Biochemist: The target is a DUF1476 domain-containing protein from Rhizobiaceae.

Target sequence: MADFRDRKKAMEDQYFQDAERTLKLKSRHDRLLAKWIAGLIGRDDVAGYADEITDARFKGGGDAGVLSKALADLQAAGHSISEQDVAAKMREFTVEAAEQL

Starting nanobody, numbered sequentially: QVQLVETGGGSVQAGDSLTLSCAASERTGRIAVMGWYRQVPGKEREPVAALYIDENTTNYADSVEGRFTISRDNAKNTMYLRMSSLKPEDTAVYYCAALRLGSGGSLSDYWGQGTQVTVSS

Structural biologist: Every structure and binding outcome here is predicted from a modeled interface, not measured.

Biochemist: The first step changes the binder's Ala98 to Pro, in CDR3, where alanine grazes target Phe16. Does predicted binding go down?

Structural biologist: Yes, sharply, and no reliable pose emerges. Proline restricts the backbone and removes an amide hydrogen, which may distort the base of CDR3.

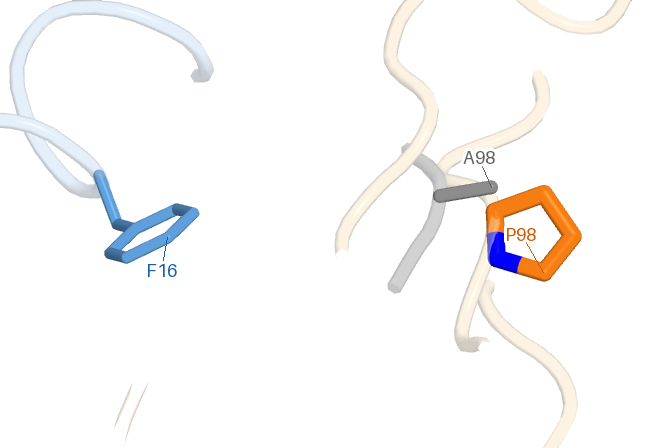
Ala98 to Pro near target Phe16, with the old side chain gray, the new one orange and target residues blue. Here and below, any dashes link polar atoms that lie close in one sampled model; the text goes by what most predictions agree on, which may be fewer bonds.

Biochemist: Binder Leu101, also in CDR3, rests on target Ser27 and Phe58. How does Leu101 to Lys stack up against the running best?

Structural biologist: Far behind in predicted binding, with no dependable pose. Burying a charge beside that aromatic ring is probably costly.

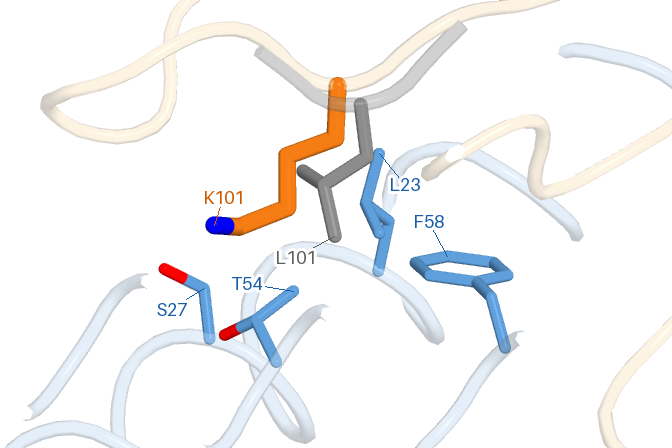
Leu101 to Lys, with target Leu23, Ser27, Thr54 and Phe58.

Biochemist: Where does Leu101 to Met land, at the same site?

Structural biologist: On par, by prediction. Methionine keeps both contacts and reaches target Leu23. It is flexible like lysine but uncharged, suggesting that charge is lysine's problem. Leucine stays.

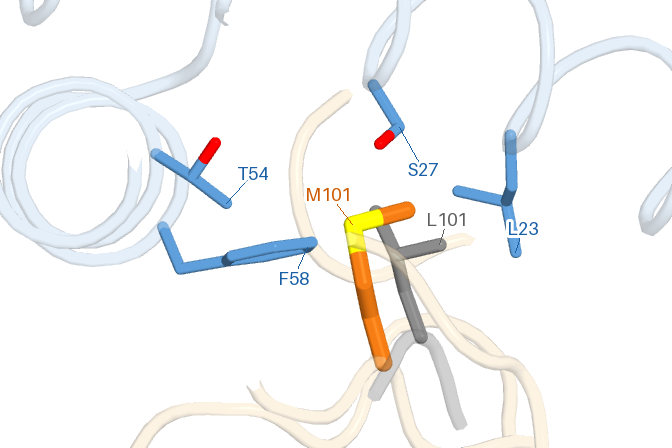
Leu101 to Met, with target Leu23, Ser27, Thr54 and Phe58.

Biochemist: In CDR1, binder Ala32 sits against target Leu23 and Phe58. Does Ala32 to Val give better predicted affinity?

Structural biologist: No, poorer, and the model cannot place the binder with confidence. The space probably fits a methyl group but not a branched side chain.

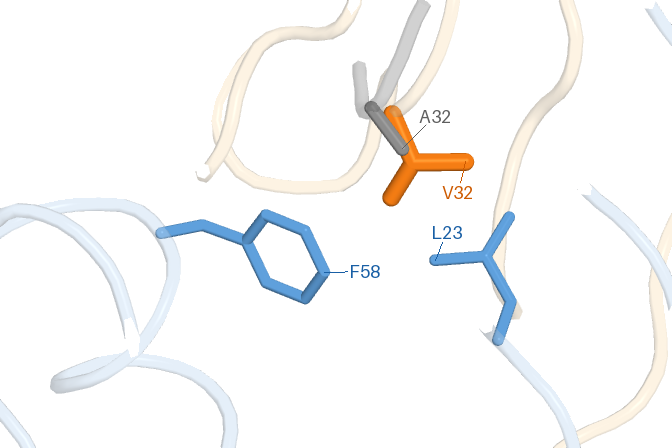
Ala32 to Val, with target Leu23 and Phe58.

Biochemist: Now combine Ala32 to Val with Tyr52 to Leu and Asp109 to Gly. Tyr52, in CDR2, lies on target Ala19, and Asp109, in CDR3, brushes target Phe16. Which ranks higher, this or the running best?

Structural biologist: The running best is predicted to bind far more strongly, and the variant has no credible pose. Valine hurts alone, so the other two probably add damage, but I cannot divide it between them.

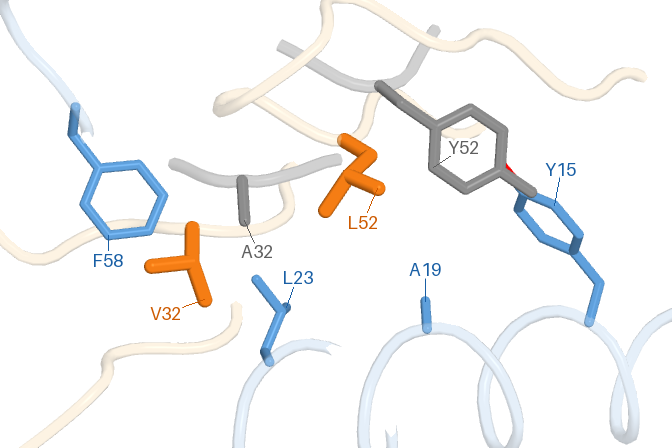
Ala32 to Val and Tyr52 to Leu, with target Tyr15, Ala19, Leu23 and Phe58.

Biochemist: Binder Leu107, in CDR3, lies along target Glu20, Leu23 and Lys24. Does modeled binding fall with Leu107 to Val?

Structural biologist: No, it stays level. Valine keeps all three contacts, while binder Tyr37 gains a contact with target Tyr15 and binder Asn59 loses one. A shorter hydrophobe seems sufficient, but we keep leucine.

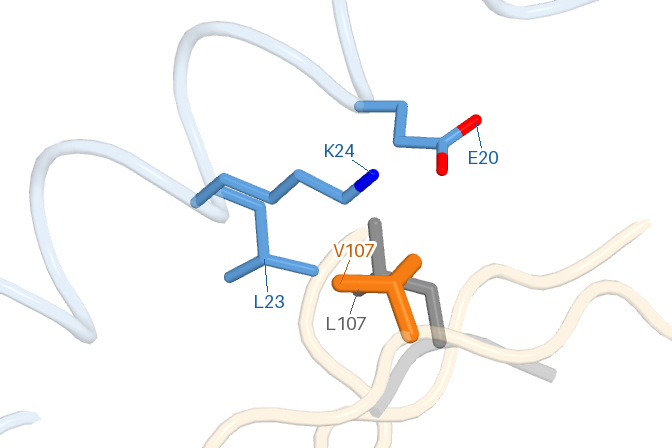
Leu107 to Val, with target Glu20, Leu23 and Lys24.

Biochemist: Binder Leu99, in CDR3, meets target Leu23. How does Leu99 to Gly compare?

Structural biologist: It is predicted to trail badly, without a trustworthy pose. Glycine removes the hydrophobic side chain and loosens the backbone, and either could unsettle the loop.

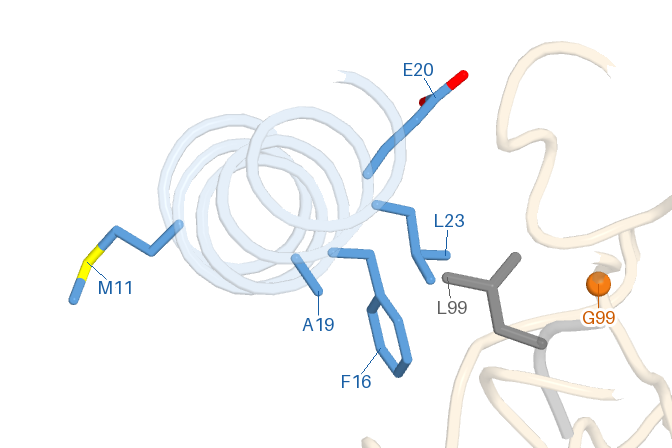
Leu99 to Gly, with target Met11, Phe16, Ala19, Glu20 and Leu23.

Biochemist: Back to the binder leucine on target Ser27 and Phe58. Where does Leu101 to Ile come out?

Structural biologist: About even in the prediction, so leucine remains. Isoleucine holds Phe58 and trades Ser27 for target Leu23. Among other shifts, binder Gly104 loses its backbone hydrogen bond to target Arg31, and binder Glu44 nears the like-charged target Glu12. Position 101 seems to need nonpolar bulk more than one exact shape.

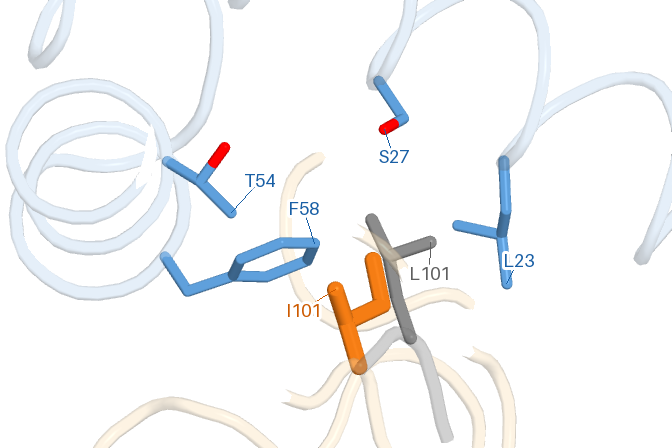
Leu101 to Ile, with target Leu23, Ser27, Thr54 and Phe58.

Biochemist: Binder Asp54, in CDR2, forms a salt bridge with target Lys26, touches Phe58 and shares a backbone hydrogen bond with Gly62. Does Asp54 to Pro improve expected affinity?

Structural biologist: Yes, and it becomes the running best. Of those contacts proline keeps only Phe58, and binder Glu55 loses its own bridge to Lys26. The lost bonds don't explain a gain. Perhaps proline stiffens the turn and suits the aromatic ring, while exposed salt bridges contribute little.

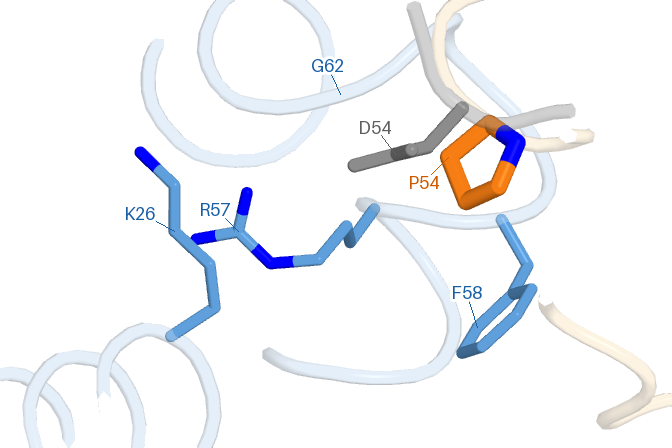
Asp54 to Pro, with target Lys26, Arg57, Phe58 and Gly62.

Biochemist: Binder Gly29, in CDR1, only skims target Phe58. Rank Gly29 to Trp against the running best.

Structural biologist: The running best is predicted to be stronger. Tryptophan finds no lasting contact, although binder Val33 picks up target Phe16. Its bulk may disturb the loop, but the contacts don't settle that.

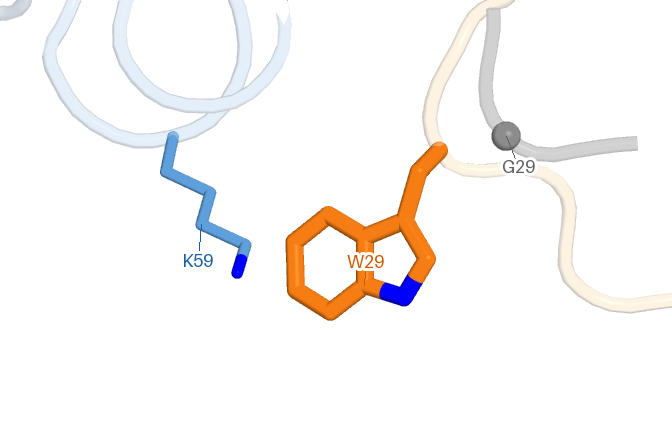
Gly29 to Trp, with the target's Lys59.

Biochemist: Binder Ser103, in CDR3, hydrogen-bonds to target Asp51. Does Ser103 to His lower predicted binding?

Structural biologist: No, it raises it, and we carry histidine forward alongside Pro54. The ring lies against Asp51 in place of the hydrogen bond. A broader polar surface may suit this acidic spot.

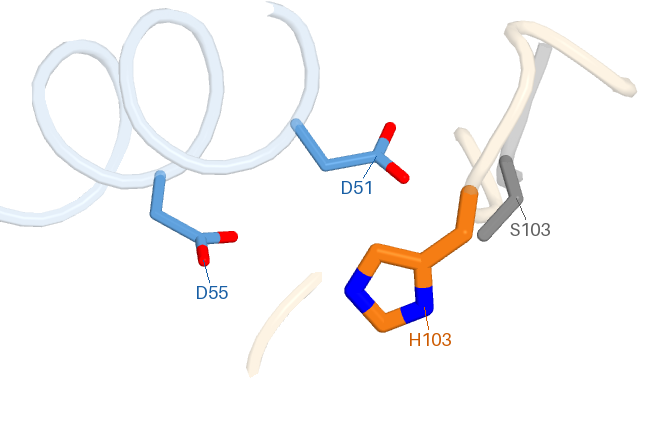
Ser103 to His, with target Asp51 and Asp55.

Biochemist: Binder Leu99 now touches target Ala19, Glu20 and Leu23. How does Leu99 to Phe measure up?

Structural biologist: Roughly level in the model, so it isn't adopted here. Phenylalanine retains only Leu23. Binder Leu101 gains target Thr54 and binder Gly105 hydrogen-bonds to target Ser27, but binder Ala50 and Asn59 leave target Tyr15. The gains and losses may cancel.

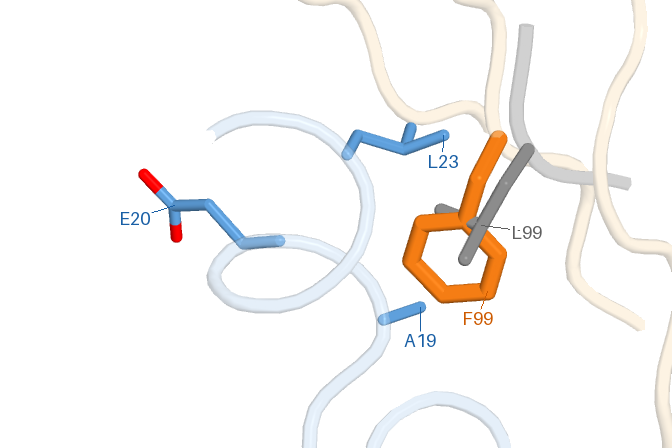
Leu99 to Phe, with target Ala19, Glu20 and Leu23.

Biochemist: Binder Leu51, in CDR2, has no persistent target contact. Where does Leu51 to Glu land?

Structural biologist: On par in predicted binding, and we leave it out. Glutamate makes no stable contact either, which probably explains the indifference, though binder Pro47 slips off target Glu12.

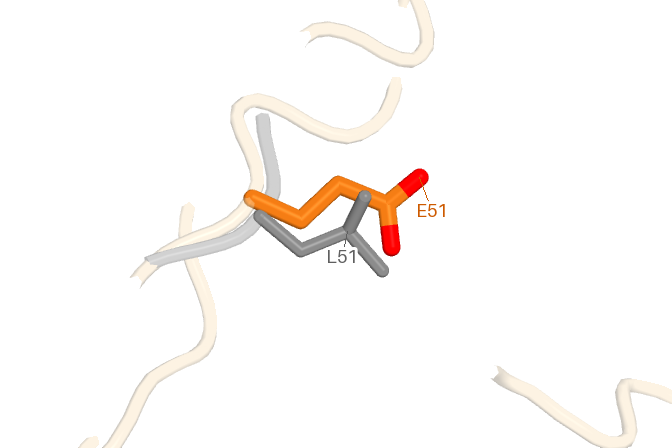
Leu51 to Glu, with the old binder laid onto the new pose and no target residue close enough to draw.

Biochemist: Return to the binder glycine skimming target Phe58. Does Gly29 to Asn give better computed affinity?

Structural biologist: No, about equal, so glycine stays. Asparagine doesn't engage the target consistently. The position apparently tolerates a modest side chain better than tryptophan.

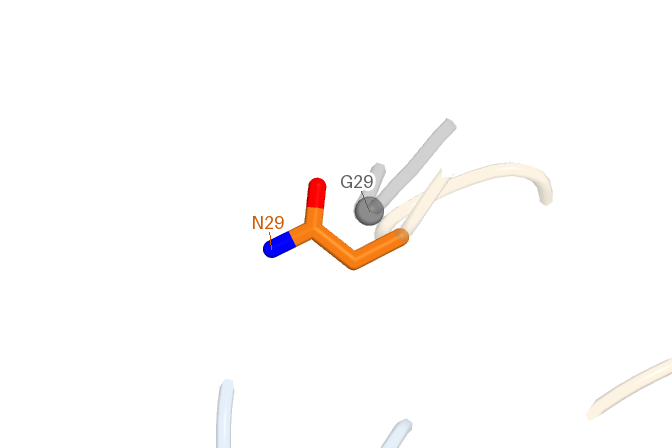
Gly29 to Asn, with no target residue close enough to draw.

Biochemist: Take Leu51 to Glu, Asn59 to Lys and Asp109 to Asn together. Of these binder residues, only Asn59, in CDR2, has a regular contact, with target Tyr15. Which design binds more strongly?

Structural biologist: Neither; the predictions look equivalent. Lys59 stays on Tyr15, Glu51 remains unengaged, and Asn109 hydrogen-bonds to target Glu20. Binder Ala61 and Ala97 also pick up target Tyr15 and Phe16, respectively. The extra contacts bring no evident advantage, and the running best stands.

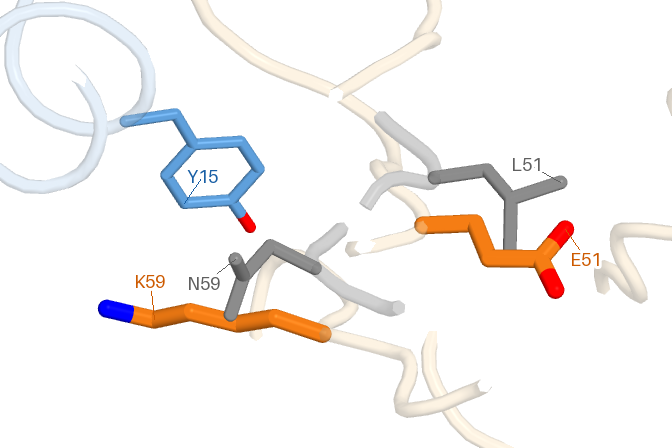
Asn59 to Lys and Leu51 to Glu, with target Tyr15.

Biochemist: Now pair Asn59 to Lys and Asp109 to Asn with Leu99 to Phe, replacing the leucine on target Ala19, Glu20 and Leu23. Does predicted binding drop?

Structural biologist: No, it climbs greatly, and all three join the running best. The pose shifts. Lys59 forms a salt bridge with target Asp13 and lies on Phe16, Phe99 covers target Ala19 and Leu23, and Asn109 bonds to target Glu20. Binder Val33 gains target Tyr15, and binder Pro47 moves from target Glu12 to Phe16 and Gln17, while binder Tyr37 and Ala50 each lose a contact.

Phe99 alone is neutral, as are the other two alongside Glu51, so I infer cooperation. The new pose may let the binder exploit its reduced negative charge against this acidic helix.

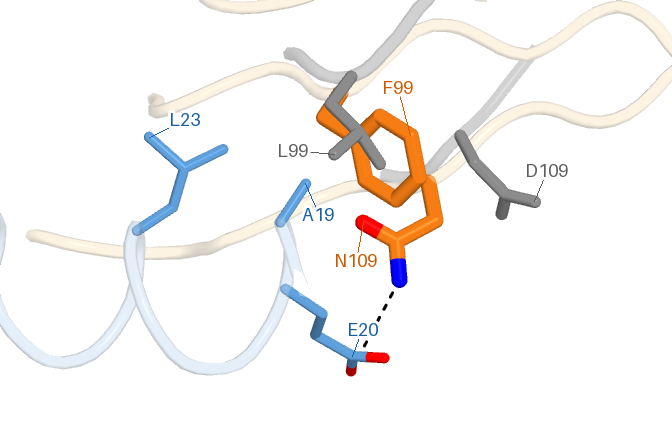
Leu99 to Phe and Asp109 to Asn, with target Ala19, Glu20 and Leu23.

Biochemist: With binder Lys59 on target Asp13 and Phe16, how does Lys59 to Tyr stack up?

Structural biologist: Behind the running best, by prediction. Tyrosine touches target Glu12, Tyr15 and Phe16, but the salt bridge is gone and binder Val33 leaves Tyr15. In this pose, charge pairing seems worth more than added aromatic surface.

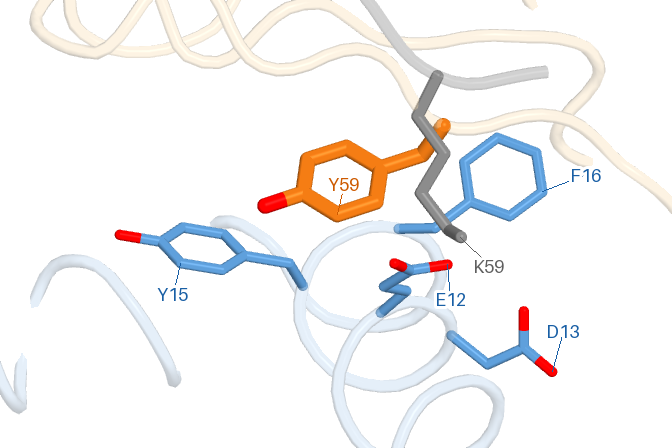
Lys59 to Tyr, with target Glu12, Asp13, Tyr15 and Phe16.

Biochemist: Binder Phe99 covers target Ala19 and Leu23. Where does Phe99 to Tyr fall?

Structural biologist: Level in modeled binding, so phenylalanine stays. Tyrosine keeps both contacts and adds target Glu20. The shared ring probably does the work.

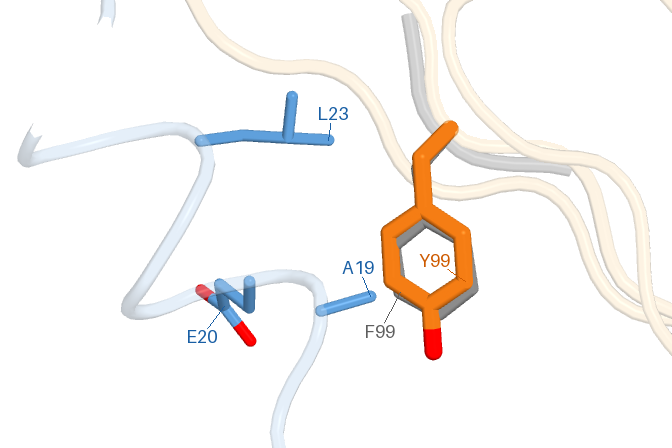
Phe99 to Tyr, with target Ala19, Glu20 and Leu23.

Biochemist: Binder Val33, in CDR1, leans on target Tyr15. Does Val33 to Thr give better predicted affinity?

Structural biologist: No, poorer. Threonine loses Tyr15 and only grazes target Ala19 and Leu23. CDR2 contacts rearrange too, and binder Lys59 loses its bridge to target Asp13. The shapes are similar, so swapping a methyl for a hydroxyl probably weakens a nonpolar contact that supports the pose.

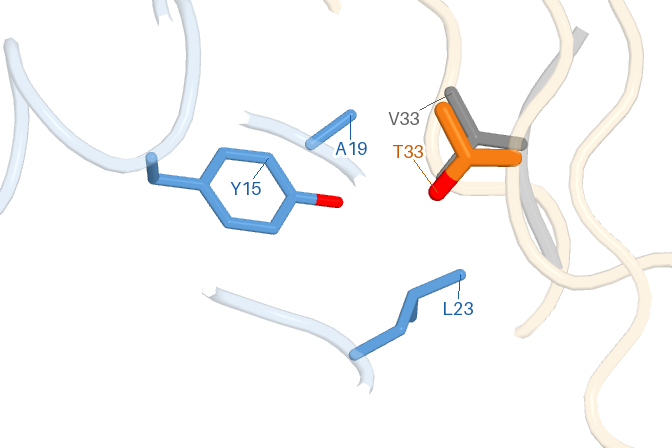
Val33 to Thr, with target Tyr15, Ala19 and Leu23.

Biochemist: Which design is best overall?

Structural biologist: The one carrying Asp54 to Pro, Asn59 to Lys, Leu99 to Phe, Ser103 to His and Asp109 to Asn. It has a confidently modeled interface and is predicted to bind far better than the start.

Its sequence: QVQLVETGGGSVQAGDSLTLSCAASERTGRIAVMGWYRQVPGKEREPVAALYIPENTTKYADSVEGRFTISRDNAKNTMYLRMSSLKPEDTAVYYCAAFRLGHGGSLSNYWGQGTQVTVSS

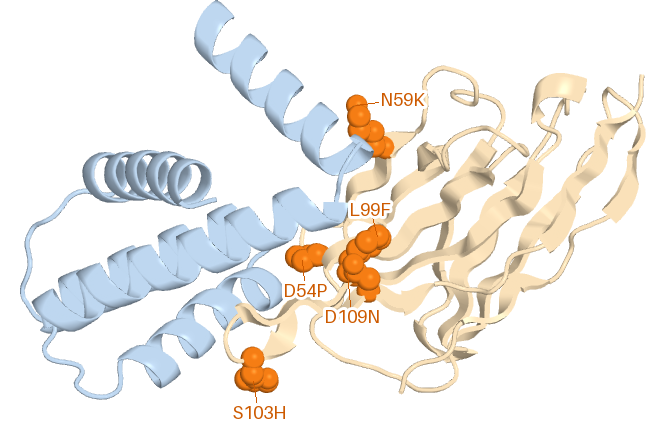
The whole final complex, with the target pale blue, the binder pale orange and side chains that differ from the start as orange spheres.

Biochemist: So what does this target want from a binder?

Structural biologist: The predictions favor nonpolar cover for target Tyr15, Phe16, Ala19, Leu23 and Phe58. On the binder, that means a small alanine at 32, valine at 33, proline at 54, an aromatic ring at 99, and aliphatic side chains at 101 and 107, where exact shape matters less. Binder Pro47, Ala50, Tyr52 and Ala61 gather around target Phe16.

Around that core, they favor positive or neutral polar partners for the target's acids: binder Lys59 for Asp13 and Asn109 for Glu20, both in company with Phe99, and His103 for Asp51. Binder Arg30 pairs with target Asp55, though no step tests it.

They disfavor proline at binder position 98, glycine at 99, lysine at 101, extra bulk at 32, tryptophan at 29, threonine at 33, and giving up Lys59's salt bridge for tyrosine.